# Side-chain swaps in a minibinder for a helix-turn-helix regulator

The binder covered a largely helical surface on a helix-turn-helix transcriptional regulator from Sphingobacteriaceae, where leucines and phenylalanines lay alongside charged residues. All structures and binding effects described here came from computation rather than experiment.

Target sequence: MAKKSIPADKEDEELLRRFAARVKALRKAQGFPDYEDFANARGLNRSQYGRYERGVSDIRLTTLLKVIRGLGVTPAEFFSEGFDAPG

Starting binder, 92 residues: NIEKKLKRYLYFFFSFLTRLVDNDDLDDEDEEEIRRRLRRARRALARAIRRLIARAGDDDEDRRAVRALRRRFERAIDQIFALLFAFVRRRA

In silico complex, binder last:
Amino acid sequence: MAKKSIPADKEDEELLRRFAARVKALRKAQGFPDYEDFANARGLNRSQYGRYERGVSDIRLTTLLKVIRGLGVTPAEFFSEGFDAPG
Amino acid sequence: NIEKKLKRYLYFFFSFLTRLVDNDDLDDEDEEEIRRRLRRARRALARAIRRLIARAGDDDEDRRAVRALRRRFERAIDQIFALLFAFVRRRA
Repeated sequence: MAKKSIPADKEDEELLRRFAARVKALRKAQGFPDYEDFANARGLNRSQYGRYERGVSDIRLTTLLKVIRGLGVTPAEFFSEGFDAPG
Repeated sequence: NIEKKLKRYLYFFFSFLTRLVDNDDLDDEDEEEIRRRLRRARRALARAIRRLIARAGDDDEDRRAVRALRRRFERAIDQIFALLFAFVRRRA
């Protein structure tokens, strides 16, 4: 059997997974346990938003800005989580 | 250790943004501008991490120093996104 070693594809999957985890965490922090309710409340497409949270879809810049705004954070806040995590 | 954690966050941020820029429909000049800004910011932050570690002498978890570095990272994010916001708005 061939060894599966696709570093670029694996890094892409990791990036999408980390993005999805951050989005889901911030949604829950906003008090929305259901991602469909969140998407509806923020005017986002439910099906596409669900794919972002599952880490299986790329996101365009215009949509990213809408998602970050809907999560109630700045881009800096979105991307800086964990910098000062306890040791 | 703190150095490994900080390098991982820089890698995630810059790789994610590079992927977005590569896959977006920004014009070529806007893409090149953002890529230049990303490379510059990545190099500057890498230097700042090295200075932090050198001052501490080992794997230091000095919260004040980490917080200062976080603020530098946040400023870089804000600058990059201000440009992205302007580019997207011009095309809308």

Binder helix 1 initially lay against target Leu15, Phe19 and Phe79, while helix 3 covered target Leu61, Leu65 and Pro75 and also reached Phe79. Each variant was made from, and compared with, the best design so far, called the template. All swaps were in the binder.

## 1. Positions 66 and 70

Carrying Val66 to Lys and Arg70 to Tyr, the binder was predicted to bind far more weakly. Both helix 3 residues had touched target Asp84, with Arg70 forming a salt bridge to it and hydrogen-bonding to target Ser80. Tyrosine cannot supply that charge pairing, but no reliable pose emerged to show the cause.

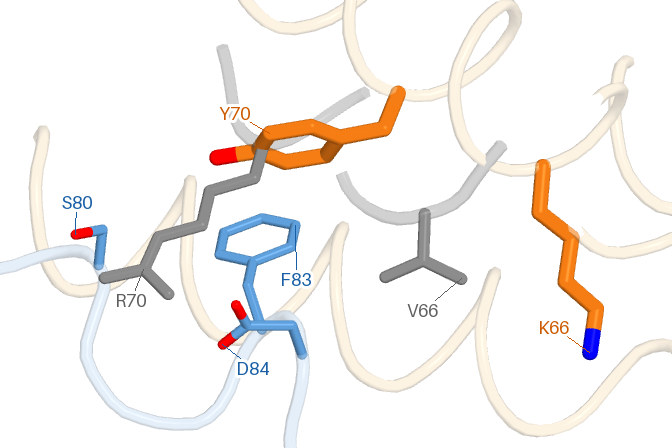
Arg70 to Tyr and Val66 to Lys on the earlier pose near target Ser80, Phe83 and Asp84, with old side chains gray, new ones orange and target residues blue. Each close-up shows one of several predicted models, with close polar atoms joined by dashes; only those that persist from model to model count as bonds in the text.

## 2. Positions 13, 61 and 74

Predicted affinity for the variant with Phe13 to Asp, Glu61 to Asp and Glu74 to Arg went down. The binder shifted, position 13 left target Phe79, and position 74 kept target Ala76 but lost its hydrogen bond to Ser80. Binder position 61 had no lasting contact either way. A carboxylate probably suited the aromatic patch poorly, although no swap was isolated.

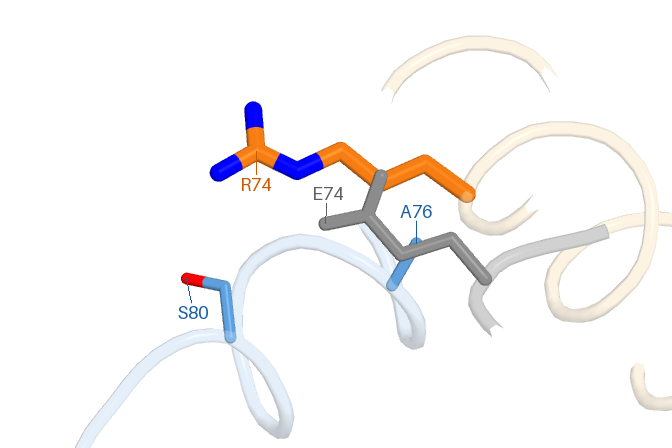
Glu74 to Arg beside target Ala76 and Ser80.

## 3. Positions 12 and 13

Phe12 to Asn with Phe13 to Thr registered as a predicted affinity gain. Phe12 had rested on target Leu15 and Arg18; Asn12 kept Arg18 and hydrogen-bonded to the target Phe83 backbone. Thr13 still touched target Phe79. The smaller side chains may have let helix 1 reseat, since the pose moved, bringing binder Arg8 and Tyr9 onto target Asp84 and binder Leu17 onto Phe79. This variant became the template.

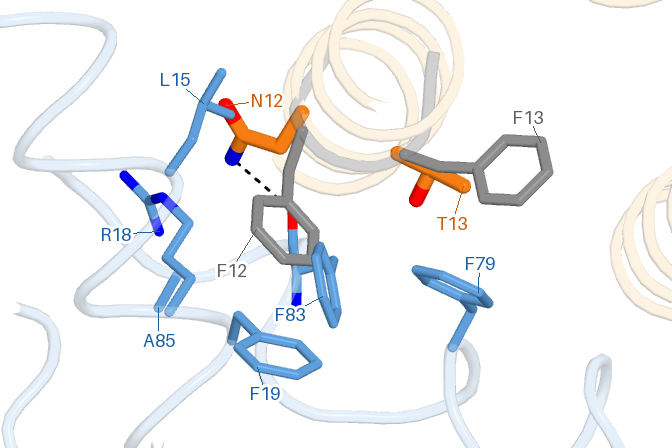
Phe12 to Asn and Phe13 to Thr among target Leu15, Arg18, Phe79 and Phe83.

## 4. Positions 12 and 19

With Asn12 to Ser and Arg19 to Glu, the complex was expected to be much less stable. It could not be modelled with confidence. Arg19 had formed salt bridges with target Asp12 and Asp58, which glutamate would probably repel. Serine may also have been too short to reach the target Phe83 backbone.

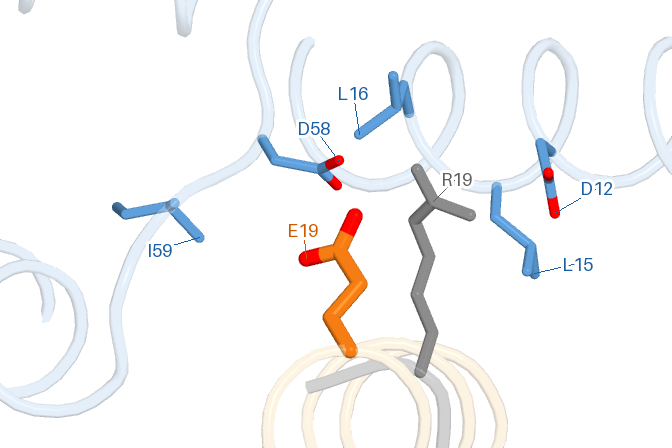
Arg19 to Glu on the earlier pose, near target Asp12 and Asp58.

## 5. Positions 20 and 85

For Leu20 to Val with Phe85 to Leu, the predicted outcome was a loss of affinity. Leu20 had packed against target Ile59, Leu61 and Leu64, and Phe85 against target Leu65. In the shifted pose neither replacement held a contact, suggesting that hydrophobicity without enough reach was insufficient.

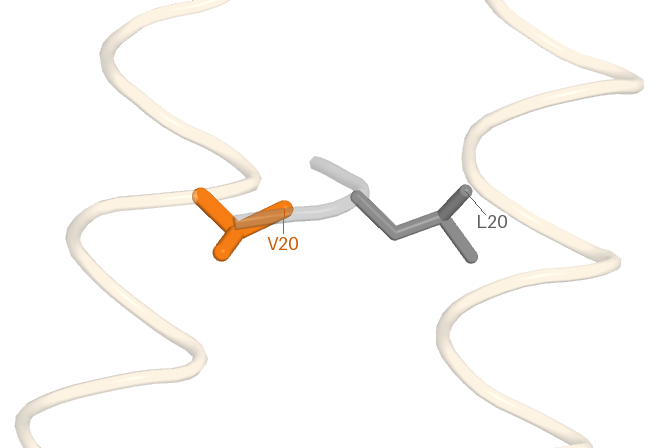
Leu20 to Val with the old binder laid onto the new pose, no target residue being near enough to draw.

## 6. Positions 16 and 70

Following Phe16 to Met and Arg70 to Glu, the complex showed severely impaired predicted binding. Its pose was uncertain. Phe16 had nestled among target Phe19, Phe79 and Phe83, whereas Arg70 no longer had a steady partner in this template. Losing the ring was therefore the likelier cause, though the charge reversal may have contributed.

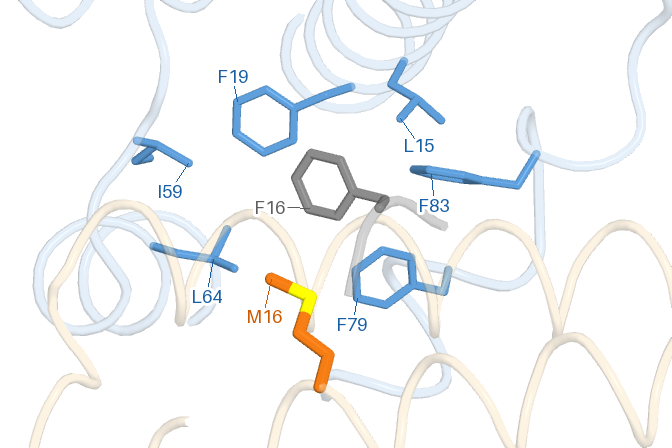
Phe16 to Met on the earlier pose, among target Phe19, Phe79 and Phe83.

## 7. Positions 17 and 19

Bearing Leu17 to Phe and Arg19 to Lys, the binder was far weaker than the template in predicted binding. Phe17 still met target Phe79, and Lys19 kept the salt bridges to target Asp12 and Asp58 while moving its packing from Asp12 to Leu16. These similar contacts did not explain so large a loss.

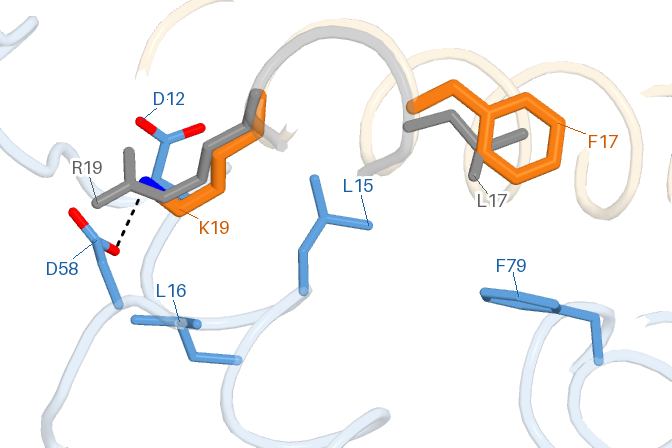
Arg19 to Lys and Leu17 to Phe with target Asp12, Leu16, Asp58 and Phe79.

## 8. Positions 12, 20 and 85

Predicted affinity for the variant with Asn12 to Gly, Leu20 to Asp and Phe85 to Met fell steeply. No dependable pose was found. Glycine removed the side chain that had engaged target Arg18 and Phe83, aspartate put a charge where leucine had met target Ile59, Leu61 and Leu64, and methionine replaced the ring on target Leu65. Any of these could have contributed.

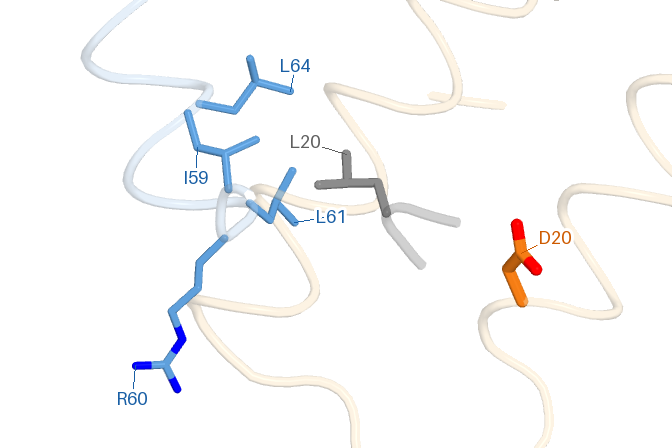
Leu20 to Asp on the earlier pose, near target Ile59, Leu61 and Leu64.

## 9. Positions 13 and 16

Thr13 to Leu with Phe16 to Tyr pointed to a large predicted affinity loss. Position 13 stayed on target Phe79. Tyr16 kept target Phe19 and Phe79 but exchanged Phe83 for Leu15, and binder Arg8 and Tyr11 lost target Asp84 and Glu11, respectively. A hydroxyl in this greasy site, or extra bulk at position 13, may have unsettled helix 1.

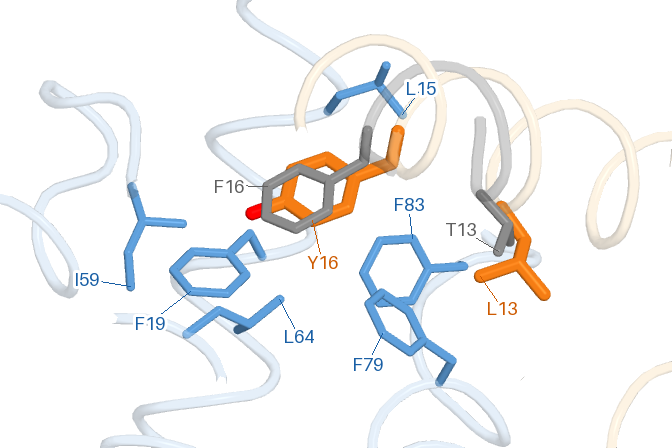
Phe16 to Tyr and Thr13 to Leu among target Leu15, Phe19, Phe79 and Phe83.

## 10. Positions 5 and 74

Once the binder acquired Lys5 to Leu and Glu74 to Arg, the modelled complex was less stable. Position 5 still only grazed target Asp84, and position 74 still lay on target Ala76, so the contacts offered no explanation.

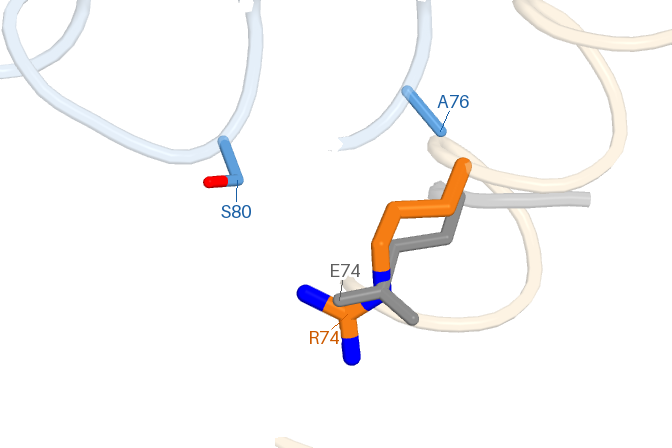
Glu74 to Arg near target Ala76 and Ser80.

## 11. Positions 24, 77 and 81

For Asp24 to Ala, Ile77 to Met and Phe81 to Val, the prediction was a major loss of affinity. The binder could not be placed reliably. Asp24 had hydrogen-bonded to the target Leu61 backbone, Ile77 had covered target Pro75 and Ala76, and Phe81 had spanned target Leu64, Leu65, Pro75 and Phe79. Valine probably could not fill the ring's space, although its effect was not separated from the others.

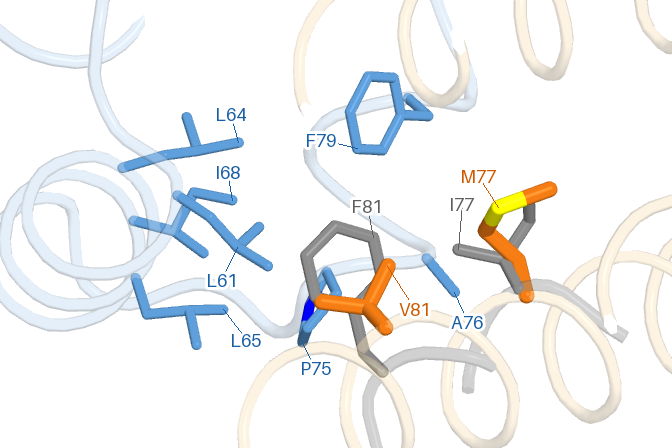
Phe81 to Val and Ile77 to Met against target Leu64, Leu65, Pro75, Ala76 and Phe79.

## 12. Position 88

Following Val88 to Leu, the complex showed impaired predicted binding. Both side chains touched target Leu61 and Thr62, and binder Asp78 gained a contact with target Ala76. The contacts left the loss unexplained, though compact valine may have fitted better late in helix 3.

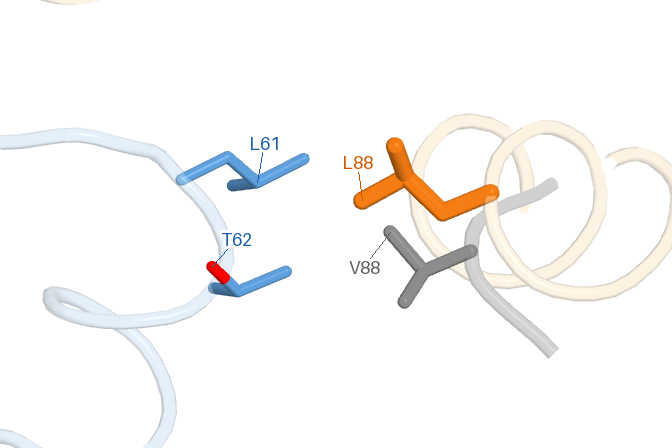
Val88 to Leu beside target Leu61 and Thr62.

## 13. Position 24

Carrying Asp24 to Thr, the binder was improved in predicted binding. This loop residue gave up its hydrogen bond to the target Leu61 backbone and now only brushed that residue. However, binder Ile77 gained target Phe79 and binder Phe81 gained Leu61, suggesting that helix 3 settled more closely. The swap was carried forward.

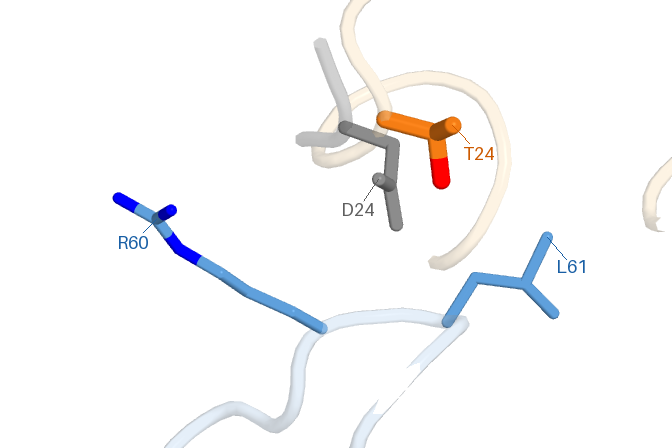
Asp24 to Thr near target Arg60 and Leu61.

## 14. Positions 5 and 69

Predicted affinity for the variant with Lys5 to Arg and Leu69 to Ala went up. Arg5 touched target Asp84 without the salt bridge that Lys5 had made in this template, and binder position 69 remained without a steady partner. The benefit may have been indirect: binder Arg8 and Tyr9 gained hydrogen bonds to the backbone of target Ala85 and Phe83, respectively, although Tyr9 lost its hold on target Phe79. Both swaps entered the template.

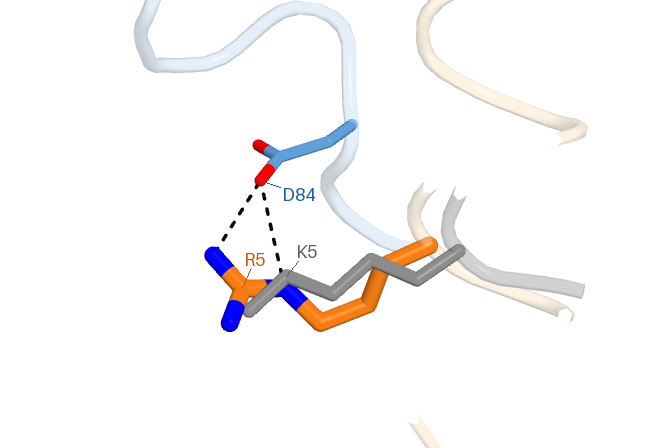
Lys5 to Arg beside target Asp84.

## 15. Positions 5 and 8

Arg5 to Leu with Arg8 to Lys signalled a severe predicted affinity loss. No trustworthy pose resulted. Arg5 had only rested on target Asp84, whereas Arg8 had lain along target Asp84 to Pro86 and hydrogen-bonded to the backbone there. Lysine, lacking the broad guanidinium group, may have been unable to reproduce that grip.

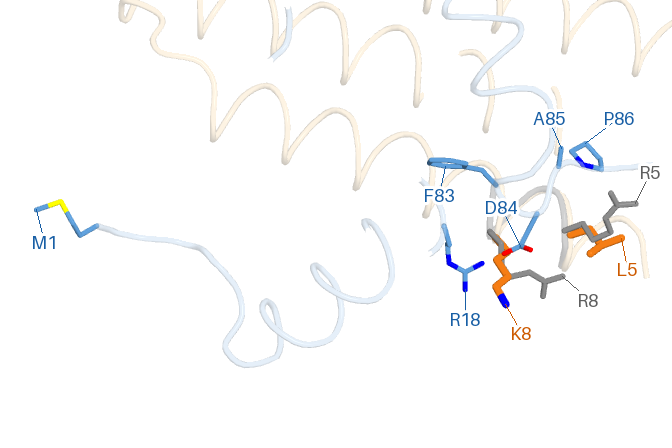
Arg8 to Lys and Arg5 to Leu near target Asp84, Ala85 and Pro86.

## 16. Positions 5 and 85

With Arg5 to Ala and Phe85 to Tyr, the complex was expected to be about as stable as before. Ala5 scarcely reached target Asp84, and Tyr85 kept target Leu65 while losing Arg69. Unless the effects cancelled, neither weakened contact mattered much. The template was retained.

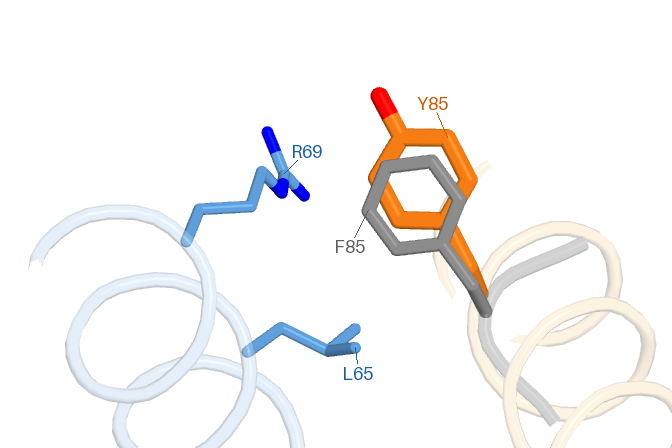
Phe85 to Tyr beside target Leu65 and Arg69.

## 17. Positions 11, 23 and 85

For Tyr11 to Asn, Asn23 to Gln and Phe85 to Arg, the predicted outcome was a gain of affinity. Position 11 lost its hydrogen bond to target Glu11, while the longer Gln23 formed one with target Asp58, which Asn23 had only skimmed. Arg85 left target Arg69 but stayed on Leu65, presumably through its aliphatic stem. The new bond was a plausible but unproven cause, and all three swaps were kept.

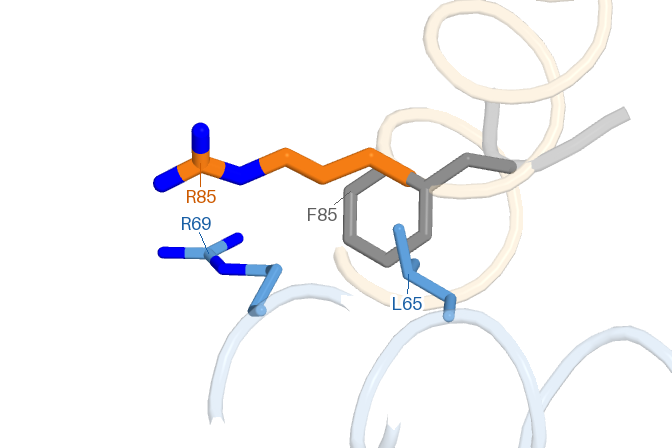
Phe85 to Arg beside target Leu65 and Arg69.

## 18. Positions 9, 15 and 85

Following Tyr9 to Gly, Ser15 to Ala and Arg85 to Tyr, the complex showed greatly impaired predicted binding. Tyr9 had packed against target Phe79 and Asp84, with a main-chain hydrogen bond to Phe83; Gly9 made only glancing contacts, and binder Arg8 lost its bond to target Ala85. Ala15 packed on target Leu15, and Tyr85 kept target Leu65. Since Tyr85 had appeared tolerated in variant 16, helix-destabilizing glycine was the main suspect.

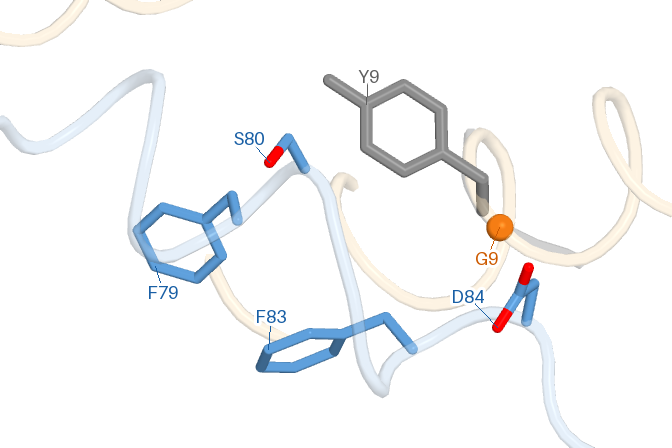
Tyr9 to Gly near target Phe79, Phe83 and Asp84.

## What the target favored

Variant 17 was best overall, with a confidently modelled interface and far stronger predicted binding than the start. It carried Lys5 to Arg, Tyr11 to Asn, Phe12 to Asn, Phe13 to Thr, Asn23 to Gln, Asp24 to Thr, Leu69 to Ala and Phe85 to Arg.

Final binder: NIEKRLKRYLNNTFSFLTRLVDQTDLDDEDEEEIRRRLRRARRALARAIRRLIARAGDDDEDRRAVRAARRRFERAIDQIFALLRAFVRRRA

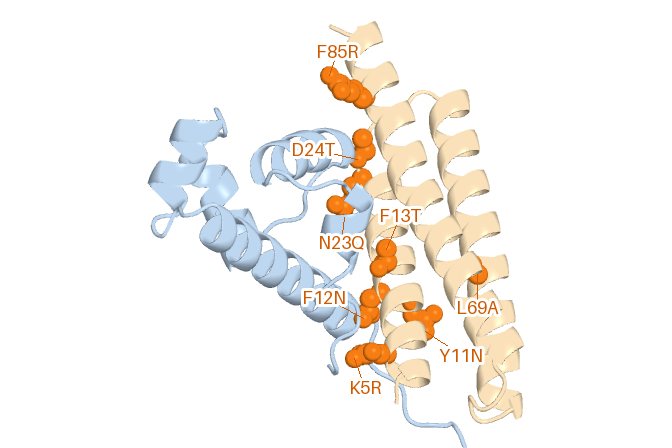
The final complex, with the target pale blue, the binder pale orange and side chains differing from the start as orange spheres.

The predictions favored a hydrophobic core: binder Phe16 among the target's phenylalanines, Leu20 and Phe81 on its leucines, and Leu17 and Ile77 on target Phe79. Around this core, they favored binder Arg19 and Gln23 facing target Asp58, with Arg19 also pairing with target Asp12. Binder Arg8, Tyr9 and Asn12 held the backbone of target Phe83 to Ala85, with small Thr13 nearby. Binder position 85 appeared to accept a ring or a long side chain against target Leu65, and position 5 seemed less critical.

Most swaps were tested together, and only the preferences for Thr24 over Asp and Val88 over Leu were isolated. With that caveat, the predictions argued against acids at binder positions 13, 19 and 20, glycine at 9 or 12, smaller side chains at 20 or 81, replacing Phe16, and treating lysine as equivalent to arginine at 8 or 19.